# Antibody Fv swaps against non-histone chromosomal protein 6

Target, fungal non-histone chromosomal protein 6: MAKADTKTKSSTSTQKRTTKAKKDPDAPKRPLSAYMFFSQDQRERVKNANPEAGFGEVGRLLGAKWKEMSEAEKKPYNDMANRDKARAEAEKAAYNKRR

Starting Fv, each chain numbered sequentially: VH: EVQLVESGGGLVQPGGSLKLSCAASGFDLSSFTMNWVRQAPGKGLEWVARIEKLLNDYDTYYADSVKDRFTISRDDSKNTAYLQMNNLKTEDTAVYYCARGLGRFSFEGSYWGQGTLVTVSS VL: QTVVTQEPSLTVSPGGTVTLTCGSSTGAVTTGNGPNWVQQKPGQAPRGLIGSHQYPNSGTPARFSGSLLGGKAALTLSGVQPEDEAEYYCLLYHSSLLVFGGGTKLTVL

Predicted complex (target, then binder):
Amino acid sequence: MAKADTKTKSSTSTQKRTTKAKKDPDAPKRPLSAYMFFSQDQRERVKNANPEAGFGEVGRLLGAKWKEMSEAEKKPYNDMANRDKARAEAEKAAYNKRR
Amino acid sequence: EVQLVESGGGLVQPGGSLKLSCAASGFDLSSFTMNWVRQAPGKGLEWVARIEKLLNDYDTYYADSVKDRFTISRDDSKNTAYLQMNNLKTEDTAVYYCARGLGRFSFEGSYWGQGTLVTVSS
Amino acid sequence: QTVVTQEPSLTVSPGGTVTLTCGSSTGAVTTGNGPNWVQQKPGQAPRGLIGSHQYPNSGTPARFSGSLLGGKAALTLSGVQPEDEAEYYCLLYHSSLLVFGGGTKLTVL
């Protein structure tokens, strides 16, 4: 996804992700956040409900929807993110051992 | 512990009706998509119906083989999903499973009940 | 109308590696199809193993991995155990509907 090109959020959150780290094909993929799993799950539905919306407006609608959701509604996405974080930590540990 | 328990199966004549229940425990049903999947004796798995979670307006979808005869529903206050089966045919004979998390995403993994047998026979 | 195709049967020795594949009559399998892998042992209810092509379910043994490979969904078992003898179903999402493959019977000899 073009998360890095149209995002208005903190691009500096990637300061640990050097250009060299992104170019290493063996480096583990970074974990997705709960919001990222939510966004992937809901983007098509929001876009279909708002066919005139541009890329940025769909993003704003997703963010607004996320903010309105209850903790129960967010829980499946939080659980996905926790499992992906565990995957990423394990892969990073294995990657660092090979160095 | 996540559990799904199906009930309501039995013997019914062609043209008859049955209503299956899927009682969920260990999680809040309102946050999850629920599916019915069936397995005819000696055959593979066949997806039957899906009801979306509250976030997706409880939208429903059906396999062509059961469309207009079966109705999937849910009552989140009872943490239970249902399958109303009308105008049953002998080819509907199967073990019916309810399953959480099947589809584009599997949130918290896919959990299945133990199944309930529906036999449609003269 | 969509047909999801799996190998009818495969055989692997204990400790070996096997890859099961899952193709679609509509074209290449993508992340949009959200492949699920389901295991069923004789006389038992099905058990979900992998969701959204690559995410293991809680309790899925580490020897199971999911991927997209050559336009198909793939389930790879590395270090196969005797208890992995089972039937494995692939499930694909197509236009809001779900379609199971015919299943692969895995024999461990």

All structures and binding effects here are computed, and only experiments could confirm them.

## Heavy p.Asn56Tyr

Heavy Asn56 in CDR-H2 hydrogen-bonds to target Gln42 and Arg45 and rests against the latter. With tyrosine there, computed binding drops sharply. The mutant has no reliable pose, perhaps because the ring cannot reproduce the compact amide's bonds.

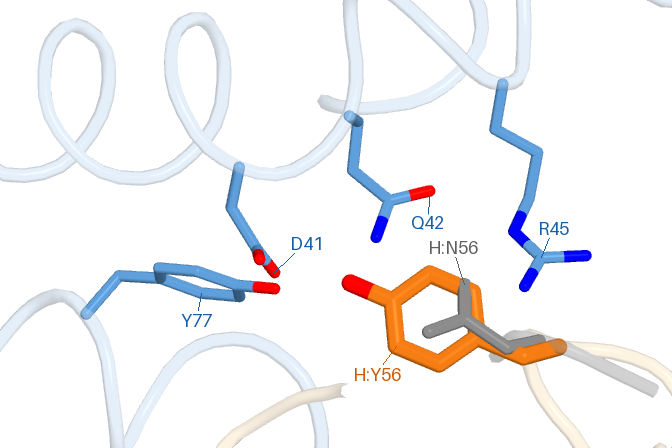
Heavy p.Asn56Tyr laid onto the parent's pose, with the old side chain gray, the new one orange, and target Asp41, Gln42, Arg45 and Tyr77 blue. These views use one predicted model apiece and draw its polar contacts as dashes; some don't hold up in repeat predictions, and the text doesn't count them.

## Light p.Pro56Arg

Light Pro56 in CDR-L2 only grazes target Arg83. Arginine is predicted to be neutral. It forms a salt bridge with target Glu91 and a backbone hydrogen bond to target Arg83, while heavy Phe107 meets target Phe37. These additions bring no clear benefit, and the parent stays.

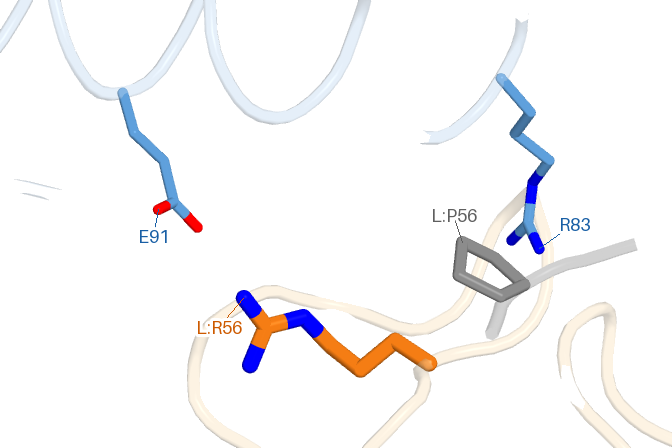
Light p.Pro56Arg with target Arg83 and Glu91.

## Heavy p.Asn56Ser, p.Tyr58Val and p.Phe105Ile

Heavy Asn56 bonds to target Gln42 and Arg45, heavy Tyr58 has no stable contact, and heavy Phe105 in CDR-H3 leans on target Gln40. The triple mutant is less likely to bind, by the model. Its placement is uncertain, and no single swap can be blamed.

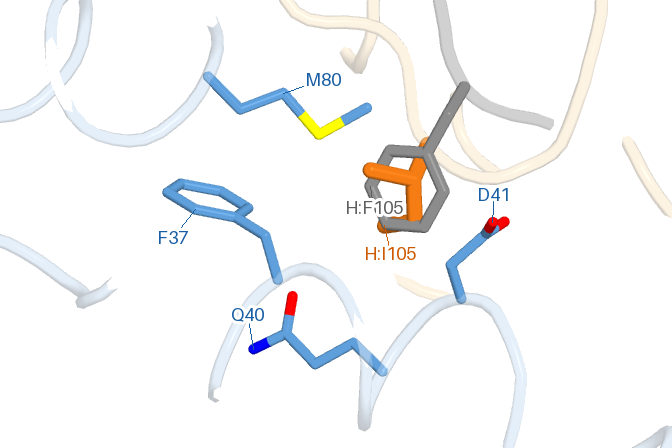
Heavy p.Phe105Ile with target Phe37, Gln40, Asp41 and Met80.

## Heavy p.Ser31Thr, p.Lys53Glu and p.Phe105Tyr

Heavy Ser31 in CDR-H1 hydrogen-bonds to the target's Ala72 backbone and touches its Pro76. Heavy Lys53 pairs with target Asp41, and heavy Phe105 meets target Gln40. Together the swaps are predicted to be strongly deleterious, leaving no dependable pose. Glutamate may repel target Asp41, though that swap is not tested alone.

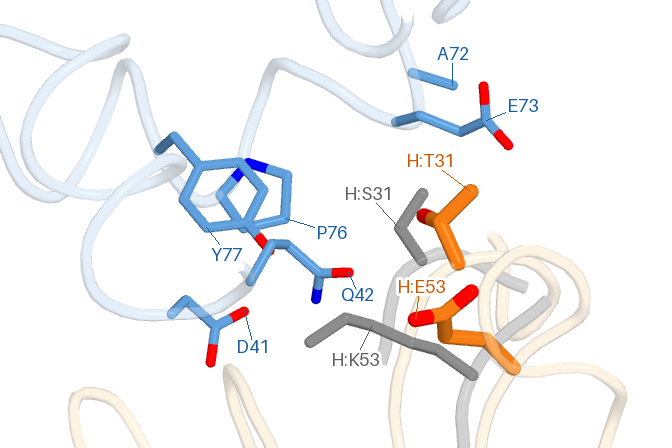
Heavy p.Ser31Thr and p.Lys53Glu overlaid on the parent's pose, with target Asp41, Ala72 and Pro76.

## Heavy p.Asp59Ser and p.Phe107Leu, light p.Tyr55Lys

Heavy Asp59 forms a salt bridge with target Arg45, heavy Phe107 has no consistent partner, and light Tyr55 lies against target Phe37 and Asp84. Computed binding falls steeply, and the complex cannot be placed confidently. Losing a charge pair and two aromatic rings at once may be responsible.

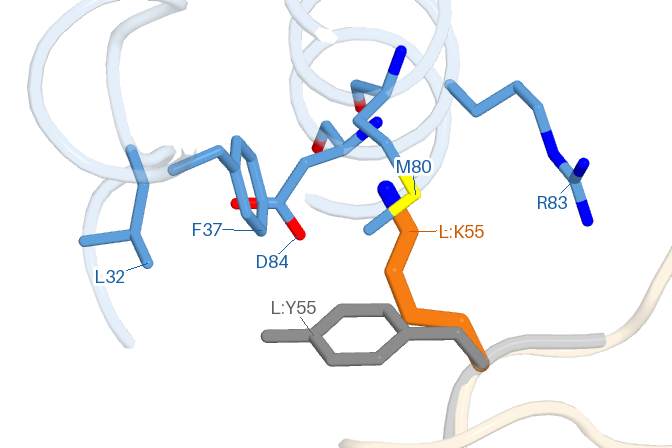
Light p.Tyr55Lys overlaid on the parent's pose, with target Phe37, Met80 and Asp84.

## Heavy p.Asn56Trp

Tryptophan replaces the heavy-chain amide that links target Gln42 and Arg45. The model rates this mutant far less likely to bind. No trustworthy pose emerges; the indole is probably too bulky for this polar spot.

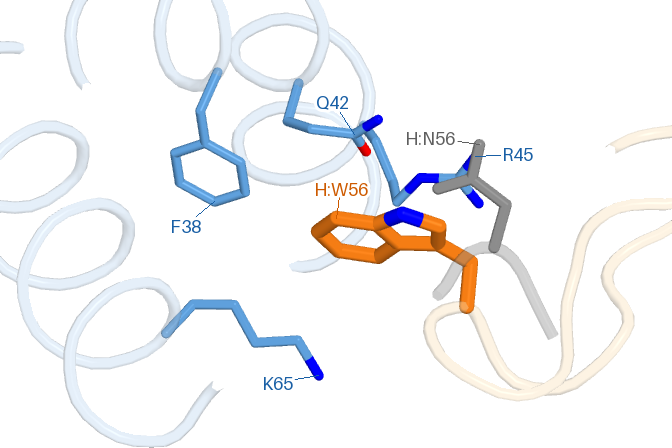
Heavy p.Asn56Trp with target Phe38, Gln42, Arg45 and Lys65.

## Heavy p.Asn56Lys

The same asparagine, bonded to target Gln42 and Arg45, becomes lysine. A large loss of binding is predicted, with no settled pose. Lysine cannot accept a hydrogen bond and would plausibly repel the target's arginine.

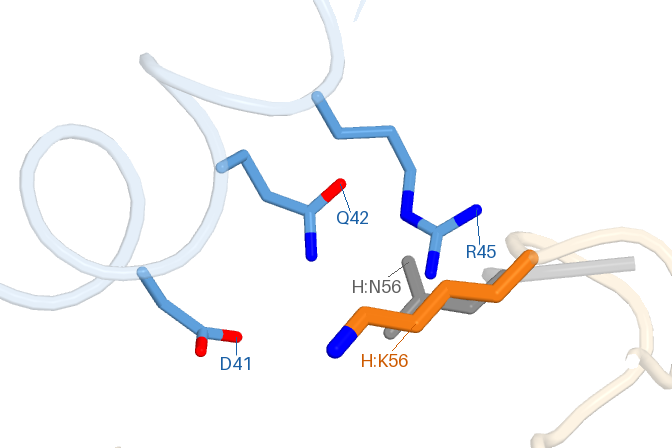
Heavy p.Asn56Lys overlaid on the parent's pose, with target Asp41, Gln42 and Arg45.

## Heavy p.Phe105Ser

Heavy Phe105, resting on target Gln40, shrinks to serine. Computed binding goes up. The serine touches and hydrogen-bonds to target Asp41, while heavy Phe107 reaches target Phe37 and light Tyr93 reaches target Glu44. A small hydroxyl may suit the acid and let its neighbours settle closer. This mutant becomes the parent.

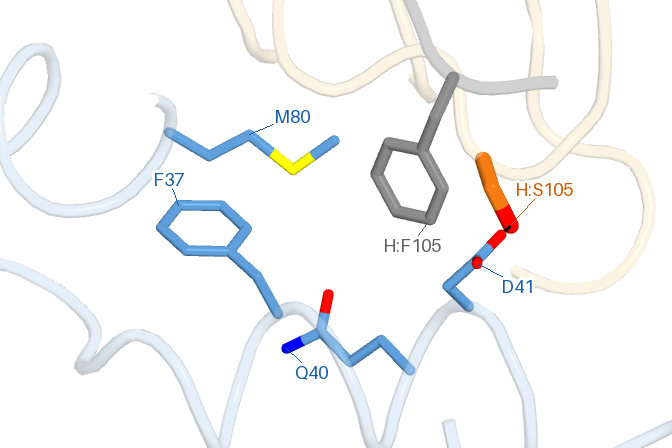
Heavy p.Phe105Ser with target Phe37, Gln40, Asp41 and Met80.

## Heavy p.Phe107Leu

In this parent, heavy Phe107 in CDR-H3 covers target Phe37, Gln40, Asp41 and Met80. Leucine is predicted to be deleterious. It retains only target Phe37 and Met80, and heavy Glu108 loses touch with target Arg83. The broad ring seems to fill this surface better.

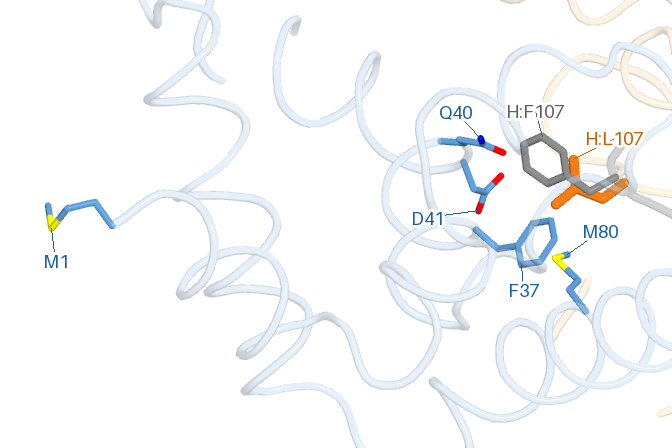
Heavy p.Phe107Leu with target Phe37, Gln40, Asp41 and Met80.

## Heavy p.Asn56Glu

Heavy Asn56, still bonded to target Gln42 and Arg45, becomes glutamate. Computed binding plunges, and no pose is reliable. An acid might complement the arginine, so the asparagine's length and hydrogen-bond pattern probably matter more than charge.

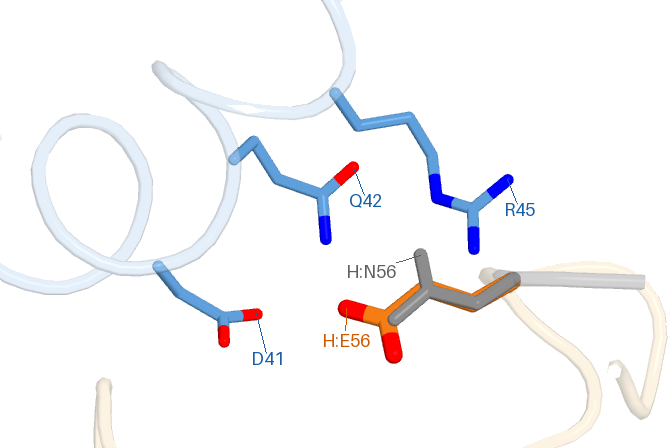
Heavy p.Asn56Glu overlaid on the parent's pose, with target Asp41, Gln42 and Arg45.

## Heavy p.Asn56Ser, light p.Tyr55Arg and p.Tyr93Arg

Heavy Asn56 holds target Gln42 and Arg45, light Tyr55 touches target Phe37, and light Tyr93 in CDR-L3 hydrogen-bonds to target Glu44. By the model, the combination is less likely to bind.

Heavy Ser56 still bonds to target Gln42 and uses its backbone for target Arg45. Light Arg93 pairs with target Glu44. Light Arg55 leaves the target's Phe37, touches its Leu32, bonds to its Arg30 backbone and pairs with its Asp84, but lies near its Arg87. Repulsion there, or the lost bond between heavy Lys53 and target Tyr77, may outweigh the new salt bridges.

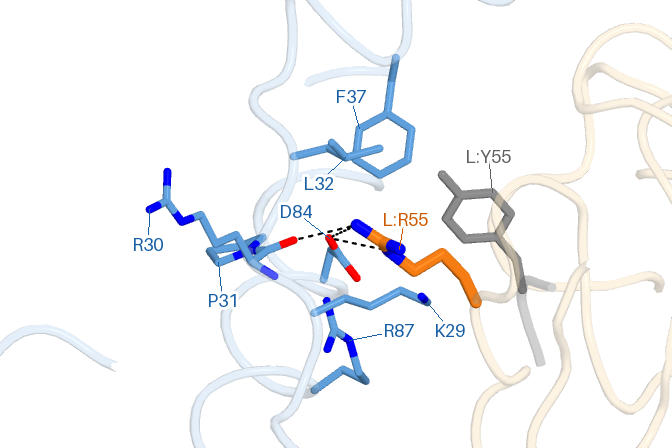
Light p.Tyr55Arg with target Arg30, Leu32, Phe37, Asp84 and Arg87.

## Heavy p.Ser31Leu, p.Ser105Phe and p.Ser106Leu

Heavy Ser31 touches target Pro76, heavy Ser105 bonds to target Asp41, and heavy Ser106 has no stable contact. The set, which restores the starting phenylalanine, is predicted to be beneficial.

Heavy Leu31 spans target Glu73 and Pro76, heavy Phe105 rests on target Asp41, and heavy Leu106 has no steady partner in this pose. Heavy Asp57 gains a salt bridge with target Arg45, while contacts with target Glu44 thin out. Added nonpolar surface may help, but no swap is isolated. All three carry forward.

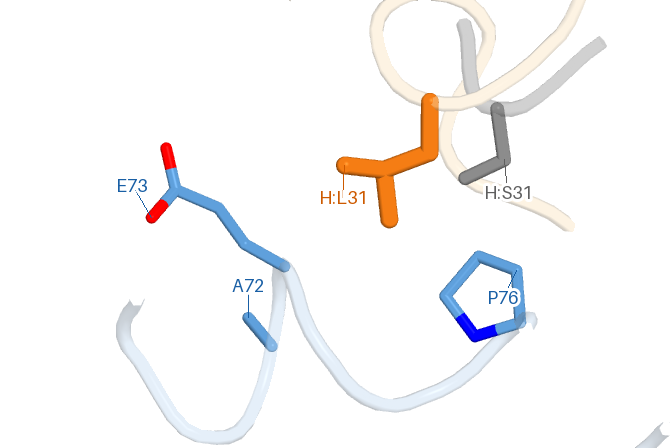
Heavy p.Ser31Leu with target Ala72, Glu73 and Pro76.

## Heavy p.Ser110Asp

Heavy Ser110 in CDR-H3 makes no lasting target contact. Aspartate raises computed binding. It lies against target Arg83 in a salt bridge, which probably offsets heavy Arg100 now being near that same positive charge. Heavy Leu102 gains target Pro76 and Met80, while heavy Leu55 leaves target Lys65 and Tyr77 and heavy Arg104 loses its bridge to target Glu44. This mutant is the new parent.

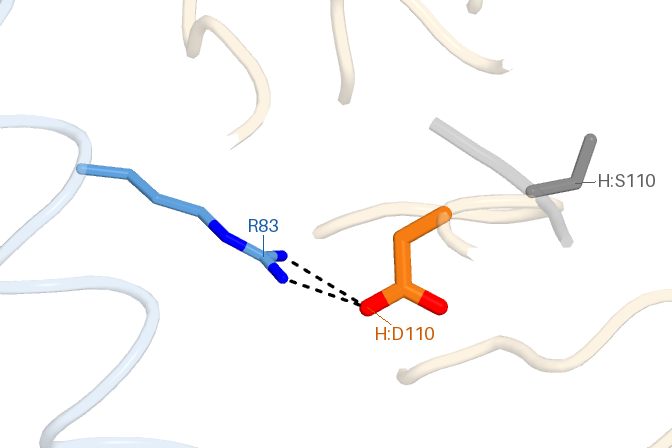
Heavy p.Ser110Asp with target Arg83.

## Heavy p.Asp57Asn, p.Gly103Ser and p.Leu106Glu

Heavy Asp57 pairs with target Arg45, and heavy Gly103 brushes target Asp41. Heavy Leu106 by now nestles among target Phe37, Asp41, Tyr77 and Met80. The mutant is far less likely to bind, by the model, and has no convincing pose. Glutamate in a largely nonpolar patch beside an acid is a plausible cause, though the other swaps may contribute.

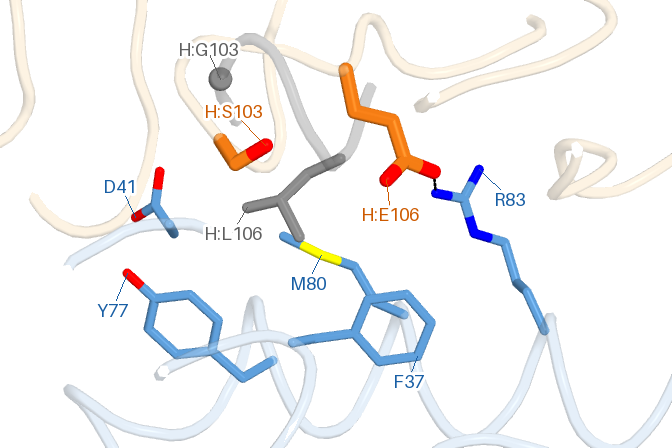
Heavy p.Leu106Glu and p.Gly103Ser with target Phe37, Asp41, Tyr77 and Met80.

## Heavy p.Asp110Pro

Heavy Asp110, paired with target Arg83, becomes proline. The swap is predicted to be severely deleterious. Proline finds no stable partner, and heavy Leu106 loses target Phe37 and Asp41. Besides removing the charge, it may bend the loop.

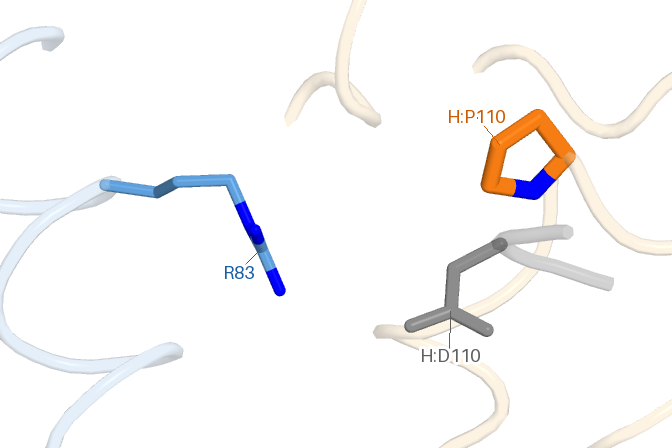
Heavy p.Asp110Pro with target Arg83.

## Light p.Thr31Asn

Light Thr31 in CDR-L1 has no consistent target contact. With asparagine, computed binding is essentially unchanged, probably because it does not engage the target either. The parent stays.

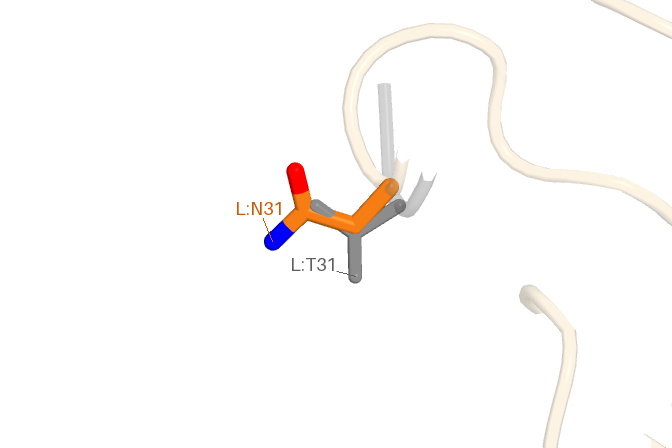
Light p.Thr31Asn, with no target residue near enough to draw.

## The resulting design

The best design carries heavy p.Ser31Leu, p.Ser106Leu and p.Ser110Asp, and its computed binding is far above the start's.

Its sequence: VH: EVQLVESGGGLVQPGGSLKLSCAASGFDLSLFTMNWVRQAPGKGLEWVARIEKLLNDYDTYYADSVKDRFTISRDDSKNTAYLQMNNLKTEDTAVYYCARGLGRFLFEGDYWGQGTLVTVSS VL: QTVVTQEPSLTVSPGGTVTLTCGSSTGAVTTGNGPNWVQQKPGQAPRGLIGSHQYPNSGTPARFSGSLLGGKAALTLSGVQPEDEAEYYCLLYHSSLLVFGGGTKLTVL

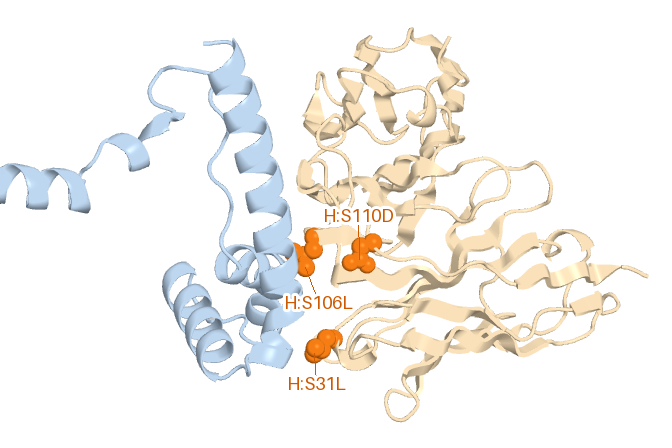
The final complex, target pale blue and antibody pale orange, with side chains that differ from the start as orange spheres.

## What this target wants

Around target Asp41, Gln42 and Arg45, the predictions favor a polar CDR-H2: lysine at heavy 53, aspartates at heavy 57 and 59, and especially the compact asparagine at heavy 56. They also favor aspartate at heavy 110, opposite target Arg83.

Across target Phe37, Pro76, Tyr77 and Met80, they favor nonpolar cover from leucines at heavy 31, 102 and 106 and rings at heavy 32, heavy 107 and light 55, though only heavy 107 is tested alone. Heavy 105 seems to depend on context: serine helps as a single swap, yet the best design has phenylalanine.

The predictions argue against bulky or charged residues at heavy 56 and proline at heavy 110. Less certainly, because the swaps come in groups, they disfavor acids at heavy 53 or 106 and positive charge at light 55.